# Fitting a nanobody to ribosomal protein L25

The surface this nanobody covers on 50S ribosomal protein L25, from an Alphaproteobacteria bacterium, spans helices, strands and loops, mixing acidic side chains with hydrophobic ones.

Target: MSEIKFNSNLRENAGKGAARACRREGRIPAVIYGGKKDAVNISLHPVELEKALDLADFYKSVITVSVNGKNEKVICKDVQFHPVSDMPIHVDFLRK

Starting nanobody: QVQLVESGGGLVQAGGTLKLSCAASGSTLDFNRMAWYRQAPGKQRELVASIYRGDYTLYADSVKGRFTISKDNAENTLYLRMNSLKPEDTAVYYCKARRVGSRSIANYWGQGTQVTVSS

In silico complex, binder last:
Amino acid sequence: MSEIKFNSNLRENAGKGAARACRREGRIPAVIYGGKKDAVNISLHPVELEKALDLADFYKSVITVSVNGKNEKVICKDVQFHPVSDMPIHVDFLRK
Amino acid sequence: QVQLVESGGGLVQAGGTLKLSCAASGSTLDFNRMAWYRQAPGKQRELVASIYRGDYTLYADSVKGRFTISKDNAENTLYLRMNSLKPEDTAVYYCKARRVGSRSIANYWGQGTQVTVSS
């Protein structure tokens, strides 16, 4: 399995409106949760995400997400795809 | 089983044009996304362009305005039209297809076609 690493930006605002704004800016909203810590809302670069999704075992891979220069080890719990365009629109990460 | 076969590569002078084709065959060819990747010697494979079932496209910054991805659903064929070619576009170009299922992502790769751009 290949190691997958994302650079990400924090999103201070959460919710439906903030996620739509993130997508309008050309970014993919995501969340990191679990691990006895508060959930962190982030955004991903579409090119980086699409490259990672092209891996055969994305749901089984240990993924590193850099948030403000700090790495988090996570697994992907879900990827939501737009029902018409088939583009990814949200990612759920669970802390290892 | 899905098979992807690229063609249309070759040697071309800088500033020239080339059109790559990728024929898909096998069962169940309703892919959610198809893409072109390329790999130059000594470099990692990089995404060049992608096209989704809904005909939305995404391009790497290095090829925007020069390359056009398209597909022909009736022929199950993916295309990459490459204009204004530069020596740095020299690479093996790979066809890539994605099928998304319930909590699964299947990825299929072609064997690649060589593109060489001479100065």
């Amino acid at each position: 399995m290949s190691e997958i690493k994302f650079n990400s930006n924090l999103r201070e605002n959460a919710g439906k409106g903030a996620a739509r704004a993130c997508r309008r800016e050309g970014r993919i909203p995501a969340v990191i949760y679990g691990g006895k810590k508060d959930a962190v809302n982030i955004s991903l670069h579409p090119v980086e995400l699409e490259k990672a999704l092209d891996l055969a075992d994305f749901y089984k891979s240990v993924i590193t997400v850099s948030v403000n220069g700090k790495n988090e080890k996570v697994i992907c719990k879900d990827v939501q795809f737009h029902p018409v365009s088939d583009m990814p629109i949200h990612v759920d990460f669970l802390r290892k | 089983q899905v098979q992807l076969v690229e063609s249309g590569g070759g040697l071309v002078q800088a500033g020239g044009t080339l059109k790559l084709s990728c024929a898909a065959s096998g069962s169940t060819l309703d892919f959610n996304r198809m893409a072109w990747y390329r790999q130059a010697p000594g470099k990692q494979r990089e995404l060049v362009a992608s096209i989704y079932r809904g005909d939305y496209t995404l391009y790497a910054d290095s090829v925007k305005g020069r390359f056009t991805i398209s597909k022909d659903n009736a022929e199950n064929t993916l295309y990459l039209r490459m204009n204004s070619l530069k020596p740095e576009d020299t690479a093996v170009y790979y066809c890539k297809a994605r099928r998304v299922g319930s909590r699964s992502i299947a990825n299929y790769w072609g064997q690649g076609t060589q593109v060489t751009v001479s100065s």

Structures and outcomes alike are computed, so every verdict on binding is a prediction, not a measurement. Numbering runs sequentially along each chain rather than by an antibody scheme, and residues belong to the nanobody unless marked as the target's.

Each candidate is built on and compared with the current lead, initially the starting design. Its mutations carry forward only if it takes the lead.

## 1. Y56N+S102R

Q: Tyr56 rests against target Ser85 and Met87; Ser102 has no stable contact. Does Y56N+S102R strengthen, weaken or preserve binding?

A: Strengthens it, by this estimate, making this the current lead. Asn56 keeps only target Met87, Arg102 finds no steady partner, and Ile105 gains target Phe81. Extra positive charge may suit this acidic surface, but neither mutation is tested alone.

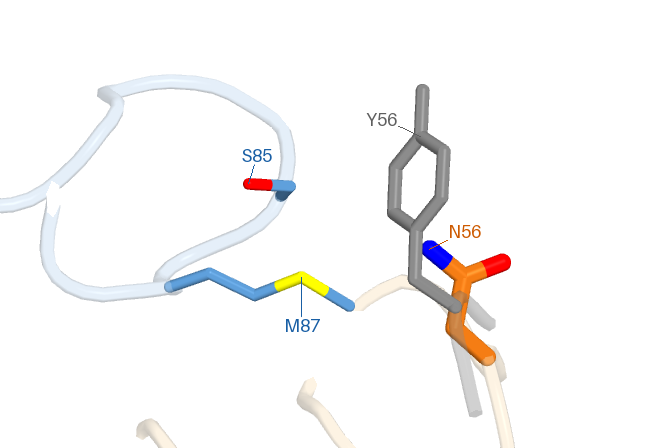
Y56N beside target Ser85 and Met87, with the old side chain gray, the new one orange and target residues blue. In every panel, a dashed line is a polar contact in that particular model; the text goes by what most predictions agree on, which may be fewer bonds.

## 2. R33G+S104G

Q: Arg33 leans on target Glu50 and salt-bridges target Asp54; Ser104 grazes target Tyr59. Briefly: R33G+S104G and binding?

A: Impairs it badly, in the prediction. No reliable pose emerges, so contacts cannot explain why. Two glycines together may leave the binding loops too flexible.

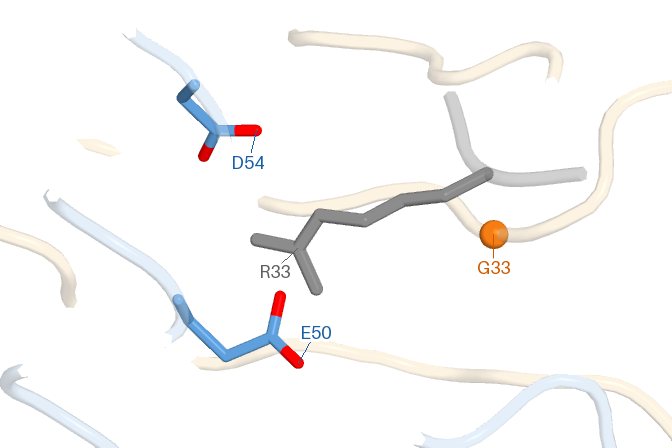
R33G near target Glu50 and Asp54.

## 3. R33E+R53S

Q: Arg33 pairs with target Asp54, and Arg53 with target Asp86. Is binding worse or better with R33E+R53S?

A: Much worse, as modeled, with no trustworthy placement of the nanobody. Removing two positive charges and adding a negative one probably clashes with the target's acidity.

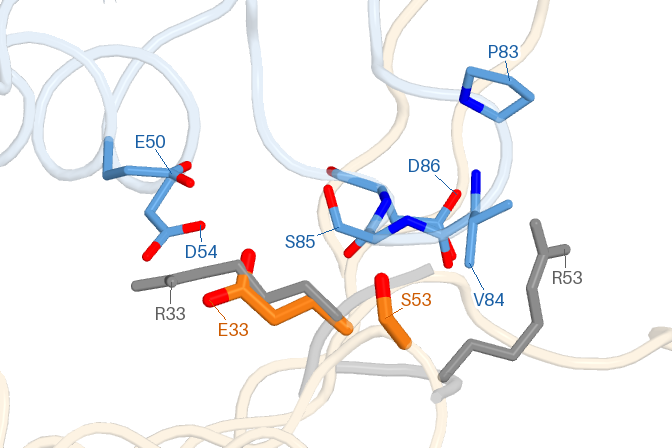
R33E+R53S laid onto the earlier pose, near target Glu50, Asp54 and Asp86.

## 4. Y52W+N107L

Q: Tyr52 hydrogen-bonds target Glu50 and touches target Asp86 and Met87; Asn107 bonds to the target backbone at Leu53, Asp54 and Ala56. Does Y52W+N107L strengthen, weaken or preserve binding?

A: Strengthens it, by this estimate, and the current lead takes both. Trp52 keeps the hydrogen bond while lying against target Glu50 and Met87. Leu107 trades its bonds for packing on target Asp54, Leu55 and Ala56. Burying more nonpolar surface plausibly outweighs those lost bonds.

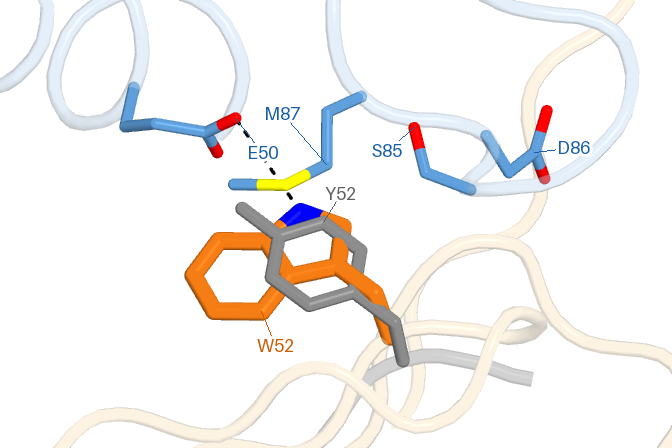
Y52W among target Glu50, Asp86 and Met87.

## 5. F31L+V100I

Q: Phe31 has no lasting target contact; Val100 sits against target Phe81. Briefly: F31L+V100I and binding?

A: A large predicted loss. Ile100 still meets target Phe81 and Leu31 brushes target Asp86, but Trp52's hydrogen bond and Lys96's salt bridge to target Asp54 disappear. Phe31 may support the loops from behind.

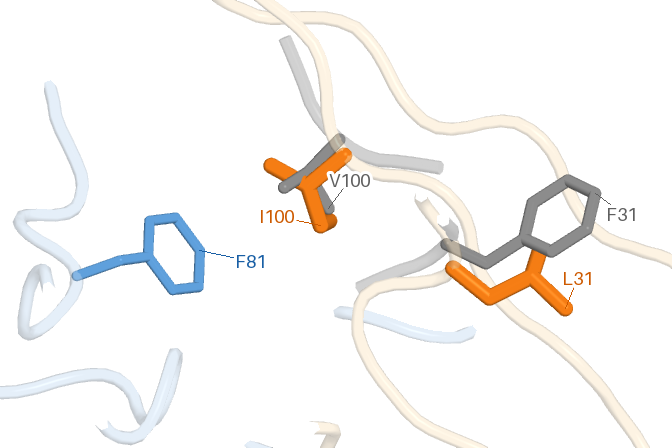
F31L+V100I with target Phe81.

## 6. T28I+L29S

Q: Neither Thr28 nor Leu29 steadily touches the target. Is binding worse or better with T28I+L29S?

A: Neither; it is predicted to stay about the same. Ile28 and Ser29 also stay clear of the target, which likely explains the tolerance.

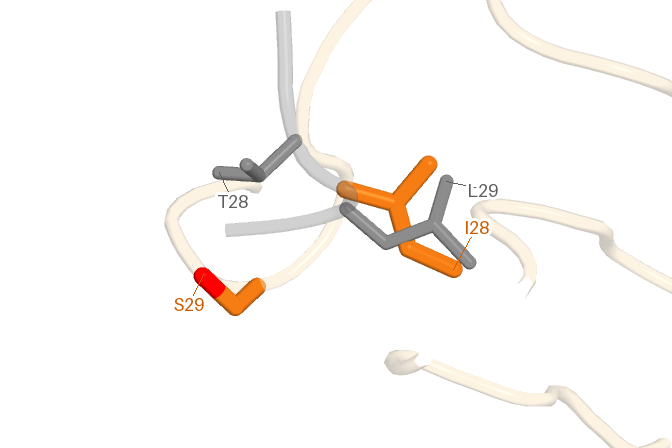
T28I+L29S, with no target residue close enough to draw.

## 7. V100M+R103L

Q: Val100 touches target Phe81; Arg103 lies on target Tyr59 and hydrogen-bonds the target backbone at Tyr59, Cys76 and Lys77. Does V100M+R103L strengthen, weaken or preserve binding?

A: Weakens it sharply, by this estimate. Met100 adds contact with target Tyr59, and Leu103 still packs there. However, leucine's side chain cannot donate hydrogen bonds, and losing that backbone grip is the likely cost.

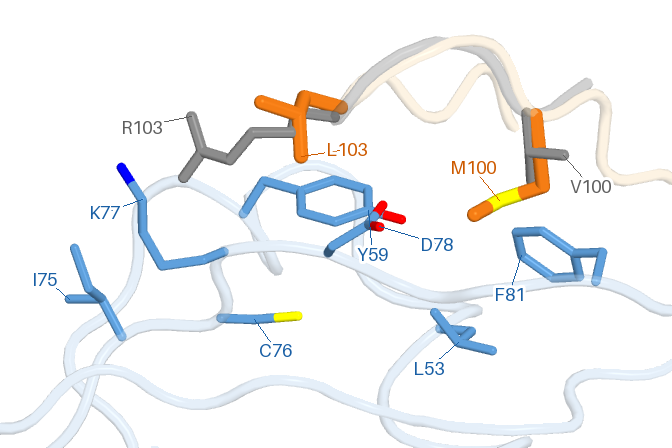
V100M+R103L near target Tyr59, Cys76, Lys77 and Phe81.

## 8. R103H+I105P

Q: Arg103 grips the target backbone; Ile105 nestles among target Leu53, Ala56, Phe58 and Tyr59. Briefly: R103H+I105P and binding?

A: Impairs it severely, as computed, and the pose moves. His103 only packs against target Tyr59, while Pro105 loses steady contact. Giving up a polar and a hydrophobic anchor together probably unseats CDR3.

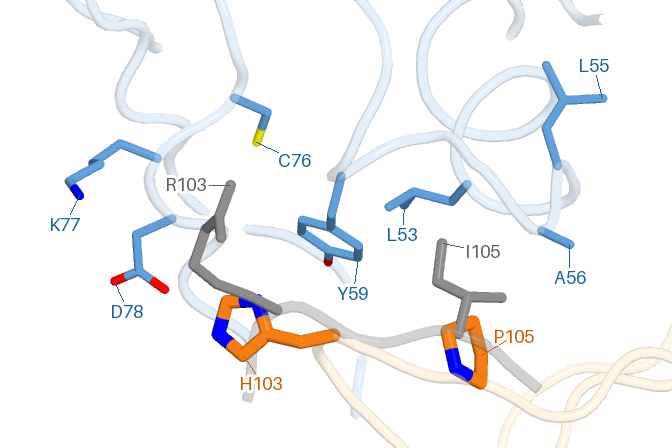
R103H+I105P near target Leu53, Ala56, Tyr59 and Lys77.

## 9. R33Q+V100I

Q: Arg33 salt-bridges target Asp54; Val100 meets target Phe81. Is binding worse or better with R33Q+V100I?

A: Neither; the prediction is roughly unchanged. Gln33 hydrogen-bonds target Glu50, and Ile100 retains target Phe81. Arg33's charge therefore looks dispensable, and suspicion for candidate 5 shifts toward F31L.

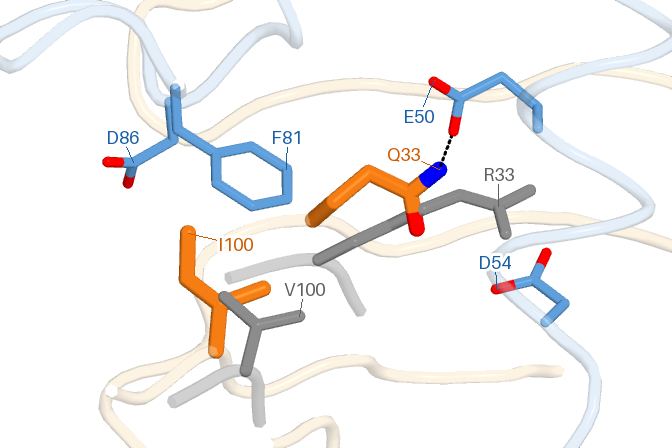
R33Q+V100I near target Glu50, Asp54 and Phe81.

## 10. R103K+S104E

Q: Arg103 bonds to the target backbone, while Ser104 skims target Tyr59. Does R103K+S104E strengthen, weaken or preserve binding?

A: Weakens it greatly, by this estimate. Both new residues merely graze target Tyr59. Lysine keeps the charge but apparently cannot replace arginine's broad fan of hydrogen-bond donors, though Glu104's negative charge may also hurt.

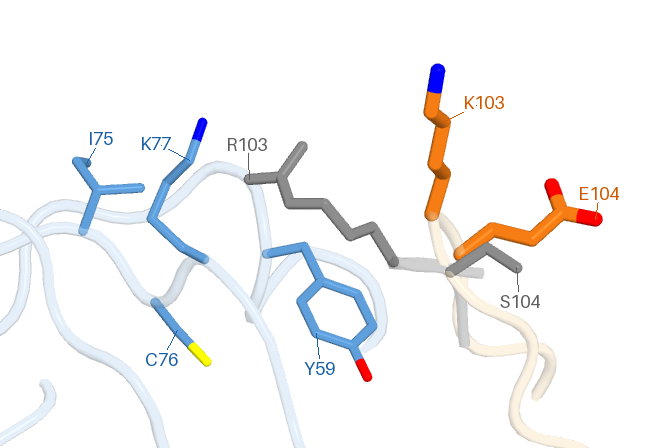
R103K+S104E near target Tyr59, Cys76 and Lys77.

## 11. N32Q+N56D

Q: Asn32 hydrogen-bonds both side chain and backbone of target Asp86; Asn56 touches target Met87. Briefly: N32Q+N56D and binding?

A: A steep predicted drop. Gln32 reaches target Phe81 but keeps only the backbone bond, and Asp56 stays on target Met87. Glutamine may be too long to make both bonds, and aspartate may be unwelcome near an acidic loop.

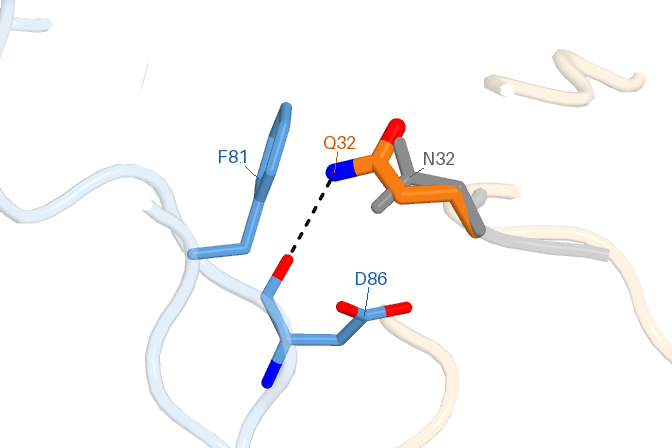
N32Q near target Phe81 and Asp86.

## 12. N32K+W52Y

Q: Asn32 bonds to target Asp86; Trp52 engages target Glu50 and Met87. Is binding worse or better with N32K+W52Y?

A: Far worse, as modeled. Tyr52 keeps those partners, but Lys32 touches target Asp86 without bonding. Arg53's salt bridge and Gly54's backbone bond to target Ser85 vanish too, suggesting that fit here matters more than added positive charge.

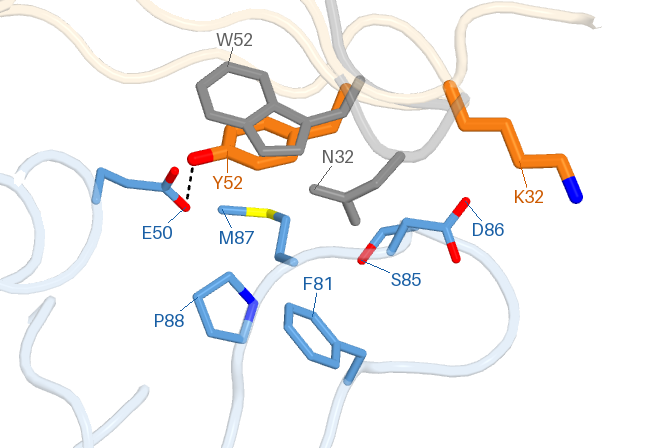
N32K+W52Y near target Glu50, Asp86 and Met87.

## 13. R33G+D55G

Q: Arg33 salt-bridges target Asp54; the nanobody's Asp55 has no regular contact. Does R33G+D55G strengthen, weaken or preserve binding?

A: Strengthens it, by this estimate, giving a new current lead. Neither glycine holds a contact, but Tyr37 now bonds to and packs against target Asp54. Removing Arg33 may make room, while removing Asp55 may ease repulsion. Candidate 2's loss now seems tied to S104G or that particular pairing.

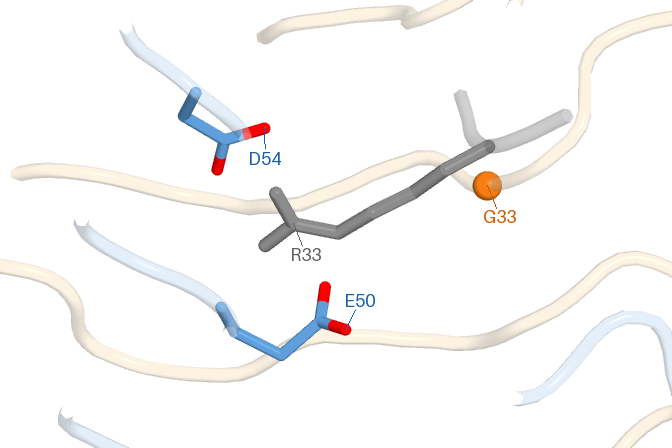
R33G near target Glu50 and Asp54.

## 14. G54N+Y59V

Q: Gly54 shares a backbone hydrogen bond with target Ser85; the nanobody's Tyr59 brushes target Val47. Briefly: G54N+Y59V and binding?

A: Impairs it heavily, in the prediction. Asn54 touches target Ser85 without that bond, and Val59 has no steady contact. The close backbone approach may require glycine, although Y59V could contribute.

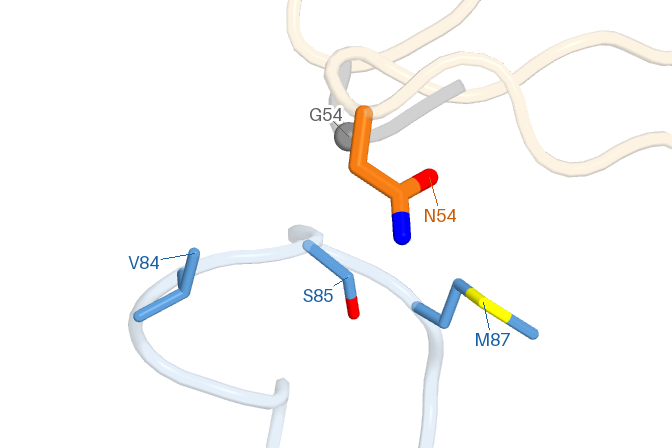
G54N near target Val84, Ser85 and Met87.

## 15. W52Y+L107N

Q: Trp52 spans target Glu50, Asp86, Met87 and Pro88; Leu107 covers target Asp54, Leu55 and Ala56. Is binding worse or better with W52Y+L107N?

A: Much worse, as computed. Tyr52 loses target Asp86, and Asn107 exchanges some packing for backbone hydrogen bonds. This reverses candidate 4 and again suggests that the more hydrophobic pair fits better, without separating their contributions.

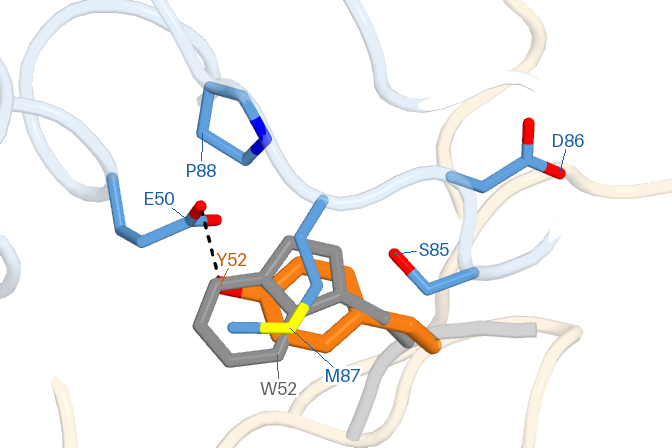
W52Y among target Glu50, Asp86, Met87 and Pro88.

## 16. Y59F+L107F

Q: The nanobody's Tyr59 grazes target Val47; Leu107 lies on target Asp54, Leu55 and Ala56. Does Y59F+L107F strengthen, weaken or preserve binding?

A: Weakens it markedly, by this estimate. Phe107 keeps the same neighbors and Phe59 has none, while Asn32 loses its bonds to target Asp86. Local contacts explain little; the bulkier ring at 107 may nudge the interface out of register.

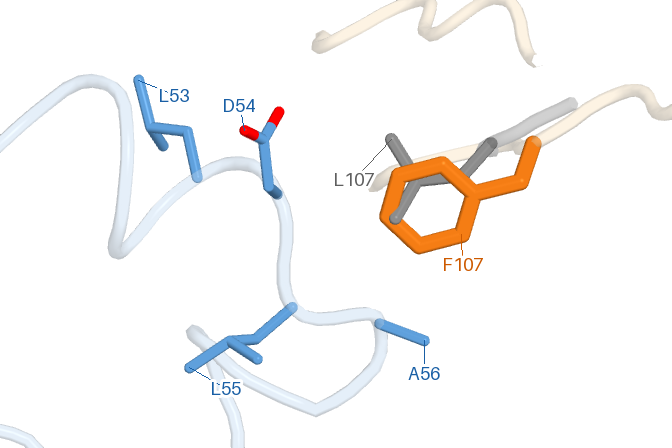
L107F near target Asp54, Leu55 and Ala56.

## 17. R53T+N56Y

Q: Arg53 salt-bridges target Asp86; Asn56 rests on target Met87. Briefly: R53T+N56Y and binding?

A: A large predicted decline. Tyr56 keeps target Met87 and Thr53 hydrogen-bonds target Asp86, but the salt bridge and Asn32's bonds are gone. A neutral bond seems a poor substitute, though Tyr56 may share the blame.

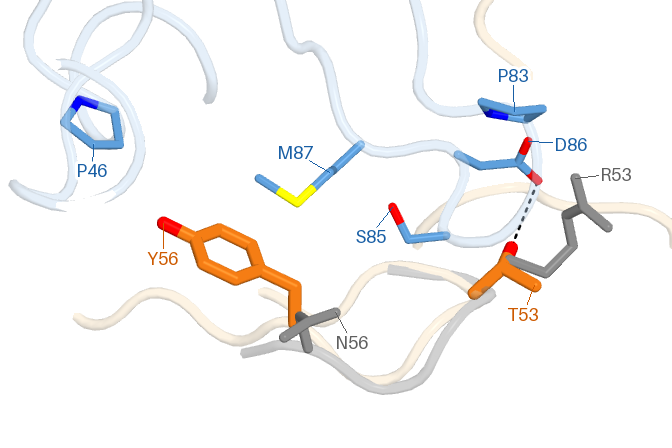
R53T+N56Y near target Ser85, Asp86 and Met87.

## What this target wants

Candidate 13 is the best overall, carrying R33G+Y52W+D55G+Y56N+S102R+N107L. Its modeled interface is confident, and its predicted binding is far better than the starting design's.

Final nanobody: QVQLVESGGGLVQAGGTLKLSCAASGSTLDFNGMAWYRQAPGKQRELVASIWRGGNTLYADSVKGRFTISKDNAENTLYLRMNSLKPEDTAVYYCKARRVGRRSIALYWGQGTQVTVSS

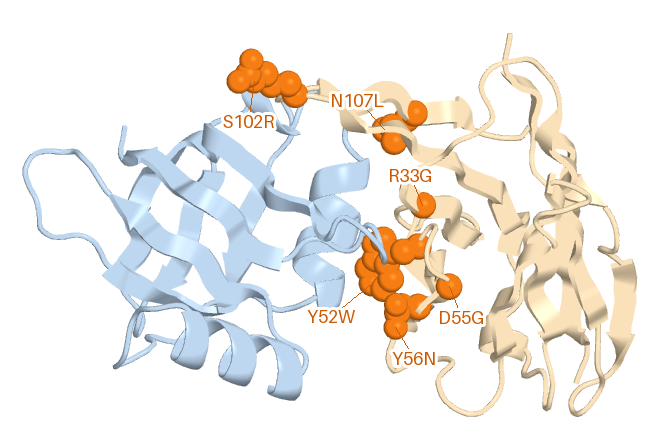
The whole final complex, with the target pale blue, the nanobody pale orange and side chains that differ from the start as orange spheres.

The predictions favor precisely placed polar groups. Asn32 and Arg53 hold target Asp86, Gly54 meets the backbone of target Ser85, and Arg103 grips the target backbone at Tyr59, Cys76 and Lys77. Tyr37, Lys96 and Arg98, never mutated here, serve target Asp54, with Arg98 also reaching target Glu50.

They also favor well-sized hydrophobic side chains: tryptophan at 52 over target Met87 and Pro88, valine or isoleucine at 100 against target Phe81, isoleucine at 105 beside target Phe58 and Tyr59, and leucine at 107 over target Leu55 and Ala56. Position 33 can be neutral or tiny, and 28 and 29 appear forgiving.

Because mutations always come in pairs, the cautions are inferences: avoid new acidic residues near the interface, replacements for Arg53, Arg103 or Phe31, longer side chains at 32, and extra bulk at 54 or 107.